Minibinder variants against RsmD

The target was 16S rRNA (guanine(966)-N(2))-methyltransferase RsmD, from Chloroflexota.

Target sequence: MAIRVTGGIHKGRRIGSPKGGPGIRPTTDRVKLAIFSIIGADAVQGKKVLDLFACTGALGIDAISRGAQSAYFVEKVQRNCSLIRDNLTRLGIGDLGMVEKSDCLKFLEREKEDFELVFLDPPFEEANWDKLMNSLGRERFIAQGGVVVAEHKASFVLEQSYGGINRFSEKRYGDSKVSFYEVVDG

Starting binder sequence: LIDYGPLFRQDFQDLMEFLEYIQEEGLEGDEDAVEEFREFQRRFLRHAERYQRLSERQERELRRQ

Computed backbone of the complex, before any changes:
């Protein structure tokens, strides 16, 4: 039940989560705190955030709380889209968040906006990692200086680079791993 | 002009939140958690040094104008 904002001006505020079901694994407070310590405030403040497979919107909301300019949430399940909108409204930040009901790969095919911070947490059994990461690594999709944070199964090996993005860190938490990619200047 | 103070403060707050997490969970004796905190301390310092360098560069450019 208790997913909370871990830092920034909304720290400690609770956000709604789906009533439980097998296979729902919210990012823990420890993992969220680690993510923001690793990428640093300059990867977040004033930046345009993309939250793919957003579910509750927890990471994008935490980024807004820490000073992100805006967050764009992509989620294909209507109930989750409604939940993200409710969470944004509850926190009074609905004007900083946009929620789109879409398949993430289809979204990535058509979207050309320069996002500066991307969170990617697909369901483990659904992930087409090569397509997702190559889409993110294509020229001009992620702004210069931008960062991608990918949460994946620890036993699944992501590549060192995908197009224009290169891994600079990774952290393991039980059977999950978080991999961090940055745009490589060509 | 960029004010790096808010970035420094947010990075410091994130470090302190992780320390509070360790205290709340009783992880002061957990070697892995303590080492993770030390890693985040090192990252905080690197970020702070970068902000200082960027701030000094801005000041030099203003003096030339």
């Amino acid at each position: 039940m208790a997913i909370r904002v871990t830092g920034g001006i909304h720290k400690g505020r609770r956000i709604g989560s789906p009533k439980g079901g097998p296979g729902i694994r919210p990012t823990t407070d420890r993992v969220k705190l680690a993510i923001f310590s690793i990428i640093g405030a300059d990867a977040v403040q004033g930046k345009k955030v993309l939250d793919l497979f957003a579910c509750t919107g927890a990471l994008g909301i935490d980024a807004i709380s820490r000073g992100a300019q805006s967050a764009y949430f992509v989620e294909k399940v209507q109930r989750n889209c409604s939940l993200i909108r409710d969470n944004l409204t509850r926190l009074g930040i609905g004007d900083l968040g946009m929620v789109e009901k879409s398949d993430c790969l289809k979204f990535l095919e058509r979207e050309k906006e320069d996002f500066e911070l991307v969170f990617l947490d697909p369901p483990f059994e659904e992930a087409n990692w090569d397509k997702l990461m190559n889409s993110l690594g294509r020229e001009r999709f992620i702004a210069q200086g931008g960062v991608v944070v990918a949460e994946h199964k620890a036993s699944f090996v992501l590549e060192q680079s995908y197009g224009g993005i290169n891994r600079f860190s990774e952290k393991r938490y039980g059977d999950s791993k978080v991999s961090f990619y940055e745009v490589v200047d060509g | 002009l960029i004010d790096y103070g808010p970035l420094f403060r947010q990075d410091f707050q994130d470090l302190m939140e992780f320390l509070e997490y360790i205290q709340e969970e009783g992880l002061e004796g957990d070697e892995d958690a303590v080492e993770e905190f030390r890693e985040f301390q090192r990252r905080f310092l690197r970020h702070a040094e970068r902000y200082q360098r960027l701030s000094e560069r801005q000041e030099r450019e203003l003096r030339r104008q």

All structures and outcomes below were predicted by computation, and none was measured in an experiment.

Following D14R/F18V/E39D/H47L on the starting binder, the first template, the complex showed greatly impaired predicted binding. Binder Asp14 and Glu39 had formed salt bridges with target Arg66 and Lys171, while binder Phe18 lay against target Leu33 and binder His47 grazed the target. The variant could not be placed reliably. An arginine facing Arg66 may have been repelled, but no mutation was isolated.

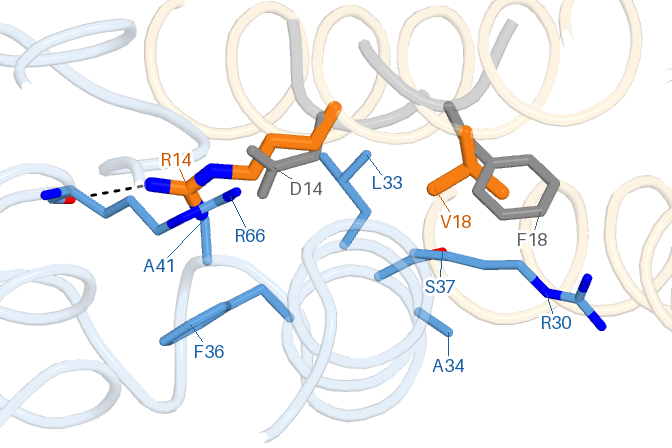
D14R and F18V near target Leu33 and Arg66, with old side chains gray, new ones orange and target residues blue. The close-ups each come from a single predicted structure, whose polar contacts are dashed; the description keeps to bonds found in a majority of the models.

The Q10I/F18Y change seemed to hurt predicted binding. Binder Gln10 had touched target Ala41 and Arg66, whereas isoleucine kept only Ala41. Binder Tyr18 met target Leu33 as phenylalanine had. Losing the Arg66 contact perhaps outweighed new hydrogen bonds from binder His47 and Tyr51 to the target backbone.

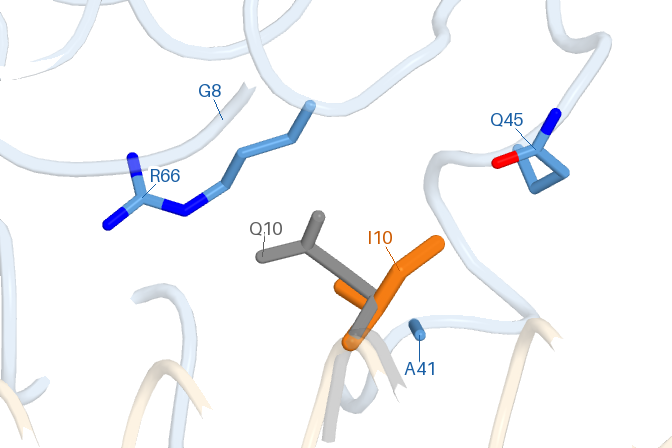
Q10I beside target Ala41, Gln45 and Arg66.

In a word, the prediction for E36Y was worse, and by a wide margin. Glu36, on the binder's second helix, had bridged to target Arg30 and Lys171 and hydrogen-bonded to target Tyr173. With tyrosine, no dependable binding arrangement emerged. This lone mutation suggested that a carboxylate between the two positive side chains anchored the complex.

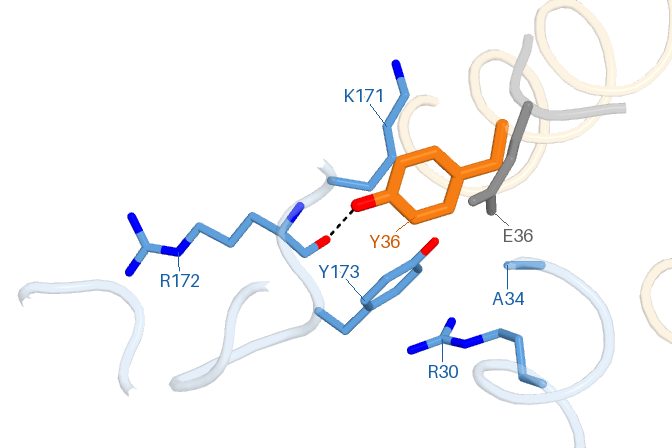
E36Y among target Arg30, Lys171 and Tyr173.

P6T/Q10Y/Y21D/F40Q on the binder: predicted binding fell sharply against the template. Binder Tyr21 had rested on target Arg30 and Leu33, which aspartate hardly reached. Binder Phe40 had covered target Ala34, Ser37 and Ile38, while glutamine offered only a hydrogen bond to Ser37. Binder Tyr10 lost target Arg66, and binder Thr6 made no lasting contact. Removing two aromatic contact surfaces was a plausible cause.

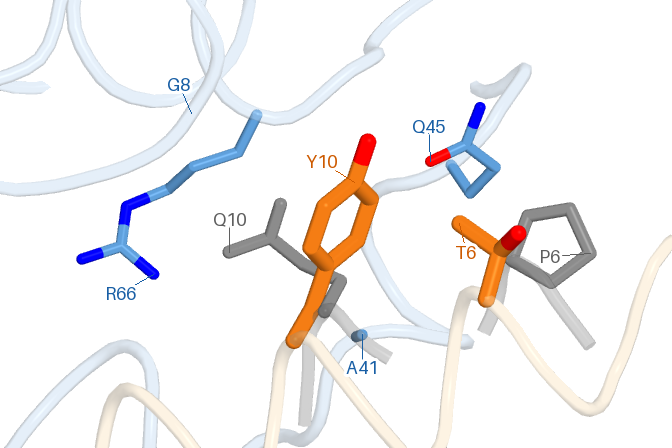
Q10Y and P6T near target Ala41, Gln45 and Arg66.

In terms of predicted binding, Q10Y/E17H/E20Y/E39Q made the binder far inferior to the template. Binder Glu17 and Glu20 had paired with target Lys11, and binder Glu39 with target Lys171. The variant's position on the target was too uncertain to assign contacts. Stripping these acids together probably spoiled the charge match on both binder helices.

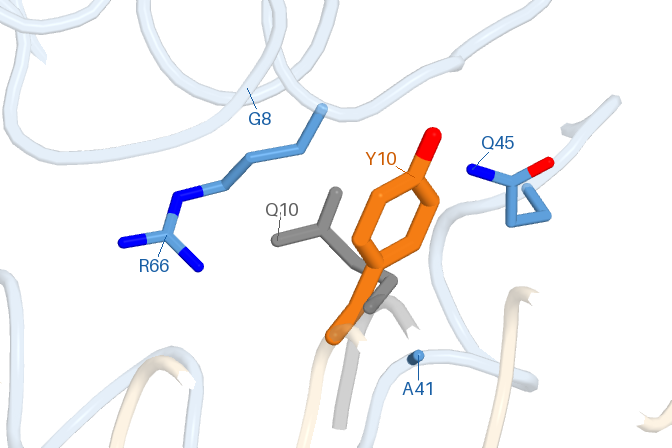
Q10Y beside target Ala41, Gln45 and Arg66.

Following P6K/E39N/F40I/R43K, the modelled complex showed severely impaired binding. The mutations removed the acid facing target Lys171 and reshaped binder Phe40 and Arg43, both of which had leaned on target Ile38. Binder Pro6 had only brushed target Gln45. No trustworthy fit was found, leaving each mutation's share unresolved.

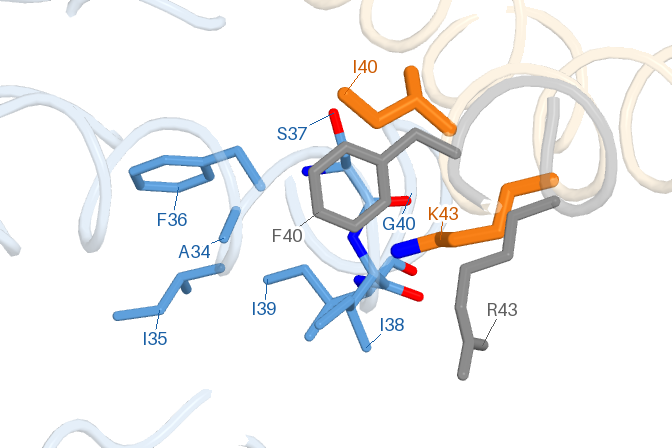
R43K and F40I laid onto the template's pose, near target Ala34, Ser37 and Ile38.

The R43I change seemed to help predicted binding. On the binder's second helix, Arg43 had contacted target Ile38 and hydrogen-bonded to target Ser169. Isoleucine gave up that bond but stayed on Ile38, and binder Asp14 settled against target Arg66. A compact hydrocarbon presumably suited the nonpolar Ile38 better than a long, charged side chain. This variant became the template.

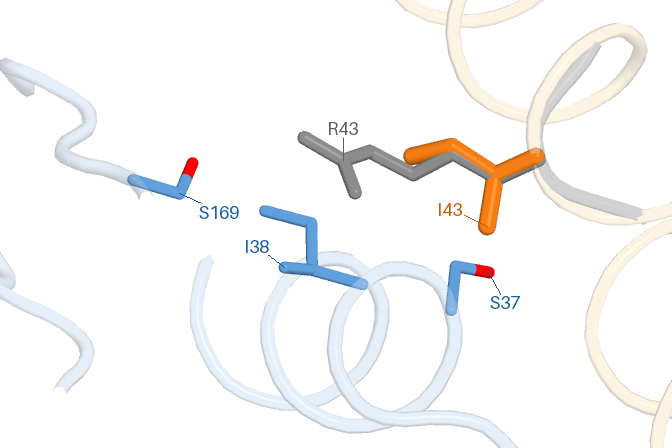
R43I near target Ser37, Ile38 and Ser169.

The one-word summary of the prediction for L7I/D14L/E39W/Y51Q was worse. Binder Ile7 preserved the contacts of leucine. Binder Leu14 and Trp39 traded salt bridges for packing, the former on target Phe36 and the latter on target Ile38 and Lys171. Binder Gln51 lost the tyrosine's contact with target Asp42, and binder Glu17 switched from target Lys11 to Arg66. The added nonpolar contact apparently did not repay these losses.

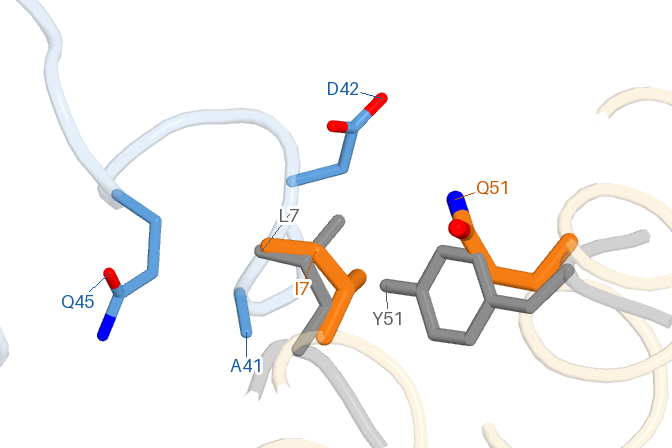
L7I and Y51Q near target Ala41, Asp42 and Gln45.

E20Y on the binder: predicted binding stayed about level with the template. Binder Glu20 had formed a salt bridge with target Lys11, while tyrosine found no stable partner. That bridge appeared dispensable, perhaps because binder Glu17, one helical turn away, still engaged the same lysine.

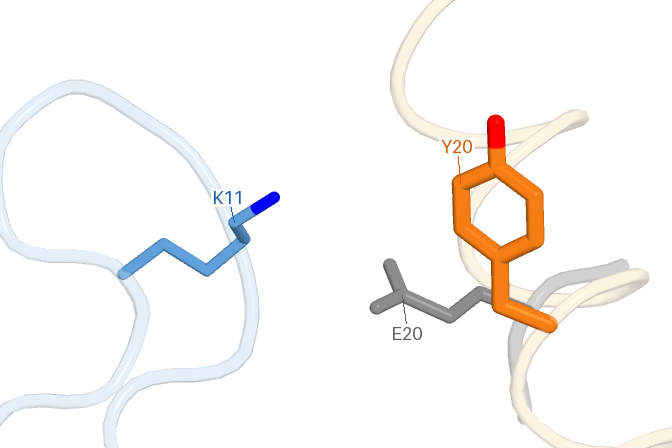
E20Y beside target Lys11.

For binding the target, Y21I/R50E was predicted to leave the binder far inferior to the template. Binder Tyr21 had spanned target Asp29, Arg30 and Leu33, but isoleucine merely skimmed Leu33. Binder Arg50 had paired with target Asp42, and glutamate held no contact there. Either the missing ring or the reversed charge could have driven the decline.

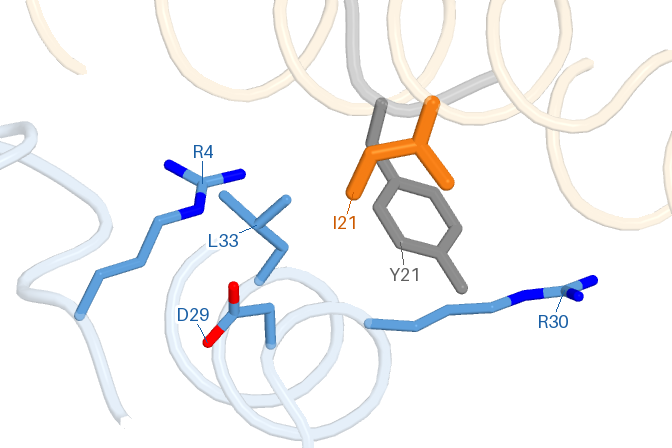
Y21I near target Asp29, Arg30 and Leu33.

Following Y21W, the complex showed essentially unchanged predicted binding. Binder Trp21 retained the tyrosine's contacts with target Arg30 and Leu33, though not Asp29. Set beside the aspartate and isoleucine variants, this suggested that a broad ring lying across those side chains mattered more than the tyrosine hydroxyl.

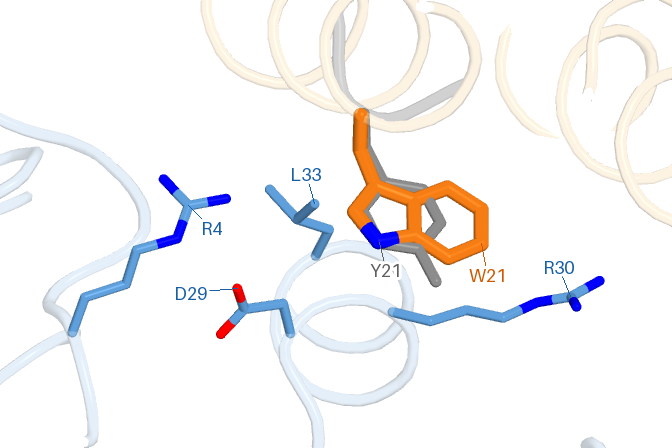
Y21W near target Asp29, Arg30 and Leu33.

The Q10R/E17D/F40D/I43L change seemed to hurt predicted binding badly. Binder Arg10 added a hydrogen bond to the backbone of target Arg66, binder Asp17 kept the bridge to target Lys11, and binder Leu43 met target Ser37 and Ile38. Binder Asp40, however, lost nearly all the phenylalanine's contacts. Placing a charge against the nonpolar target Ala34 and Ile38 was the likeliest cost.

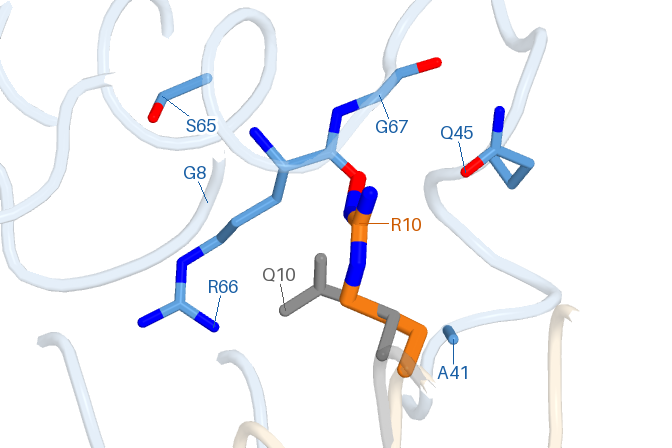
Q10R near target Ala41, Gln45 and Arg66.

Summed up in a word, predicted binding with P6L/E17D was better. Near the start of the binder's first helix, Leu6 lay against target Gln45, which proline had scarcely reached. Binder Asp17 held target Lys11 as glutamate had, and binder Asp11 and His47 gained contact with target Gly40. Closer packing along this target loop may have helped, though the mutations were not separated. Both entered the template alongside R43I.

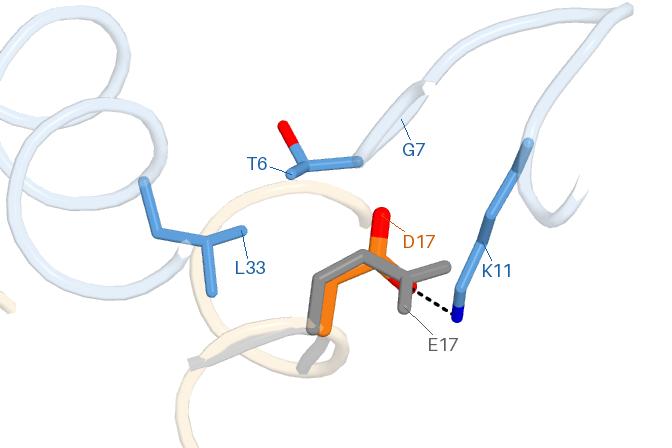
E17D near target Lys11 and Leu33.

L27V/E36S on the binder: predicted binding went down against the template. Binder Ser36 kept none of the glutamate's interactions with target Arg30, Lys171 and Tyr173. In the binder's loop, Val27 lost only a glancing contact with target Arg30. Together with E36Y, this pointed to the missing carboxylate, since neither a large nor a small neutral residue had stood in for it.

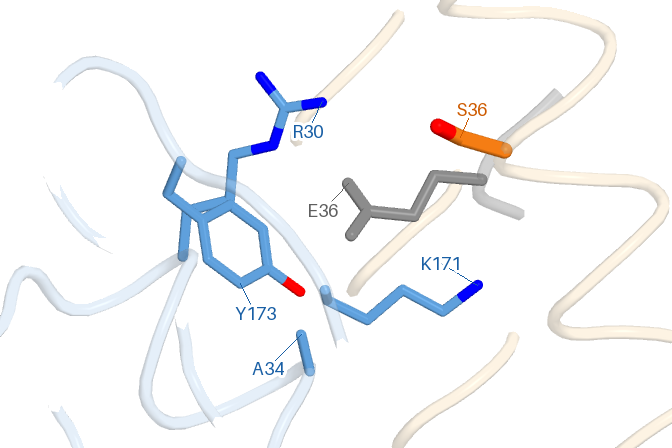
E36S among target Arg30, Lys171 and Tyr173.

In terms of modelled binding, R50K left the binder roughly on par with the template. Binder Lys50 preserved the arginine's salt bridge to target Asp42, and binder Tyr51 added a hydrogen bond to the same residue. Either positive side chain seemed adequate, and the template kept arginine.

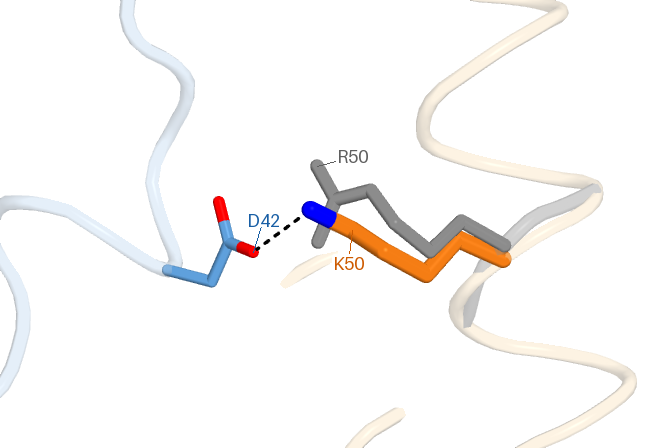
R50K beside target Asp42.

Following D14T/F40L/Q41E/L54E, the complex showed improved predicted binding. Binder Thr14 replaced the salt bridge to target Arg66 with a hydrogen bond and added packing against target Phe36 and Ser37. Binder Leu40 covered the same patch as phenylalanine. Binder residue 41 still had no regular partner, while Glu54, replacing an unengaged leucine, brought a like charge near target Asp42. Elsewhere, binder Phe18 reached target Arg30, and binder His47 and Tyr51 gained hydrogen bonds to the target's Ser37 backbone and Asp42, respectively. Threonine's mix of hydroxyl and methyl groups may have suited its partly polar surroundings, but no single mutation could be credited. All four were kept.

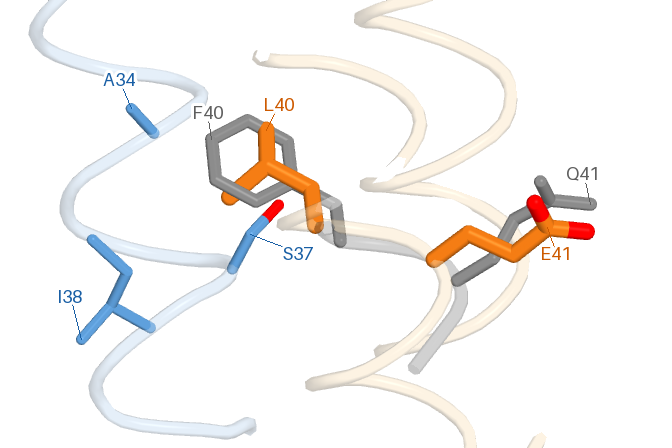
F40L and Q41E near target Ala34, Ser37 and Ile38.

The best design overall combined P6L/D14T/E17D/F40L/Q41E/R43I/L54E. It was predicted to bind far better than the start, with a confidently modelled interface.

Final binder sequence: LIDYGLLFRQDFQTLMDFLEYIQEEGLEGDEDAVEEFRELERIFLRHAERYQRESERQERELRRQ

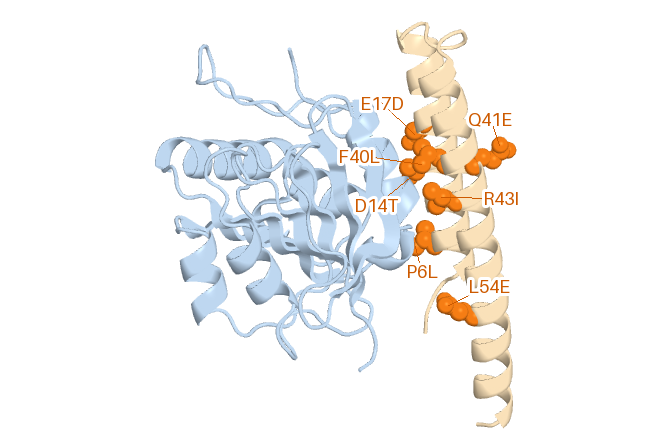
The whole final complex, with the target pale blue, the binder pale orange and side chains that differ from the start as orange spheres.

Against this target, the predictions favored nonpolar packing flanked by matched charges. The clearest evidence supported binder Glu36, facing target Arg30, Lys171 and Tyr173, and isoleucine over arginine at binder position 43, facing target Ile38. Tyrosine or tryptophan served at binder position 21, and arginine or lysine at 50 opposite target Asp42.

Less directly, combined mutations favored leucine or phenylalanine at binder position 40, leucine at 6, glutamine at 10, threonine at 14 and tyrosine at 51, with acids at 17 and 39 for target Lys11 and Lys171. Binder Glu20 was replaceable with its neighboring acid in place. The predictions disfavored neutralizing binder position 36 and, within combined variants, removing several salt bridges, reversing the charge at 14 or 50, losing the ring at 21, or putting aspartate, glutamine or isoleucine at 40.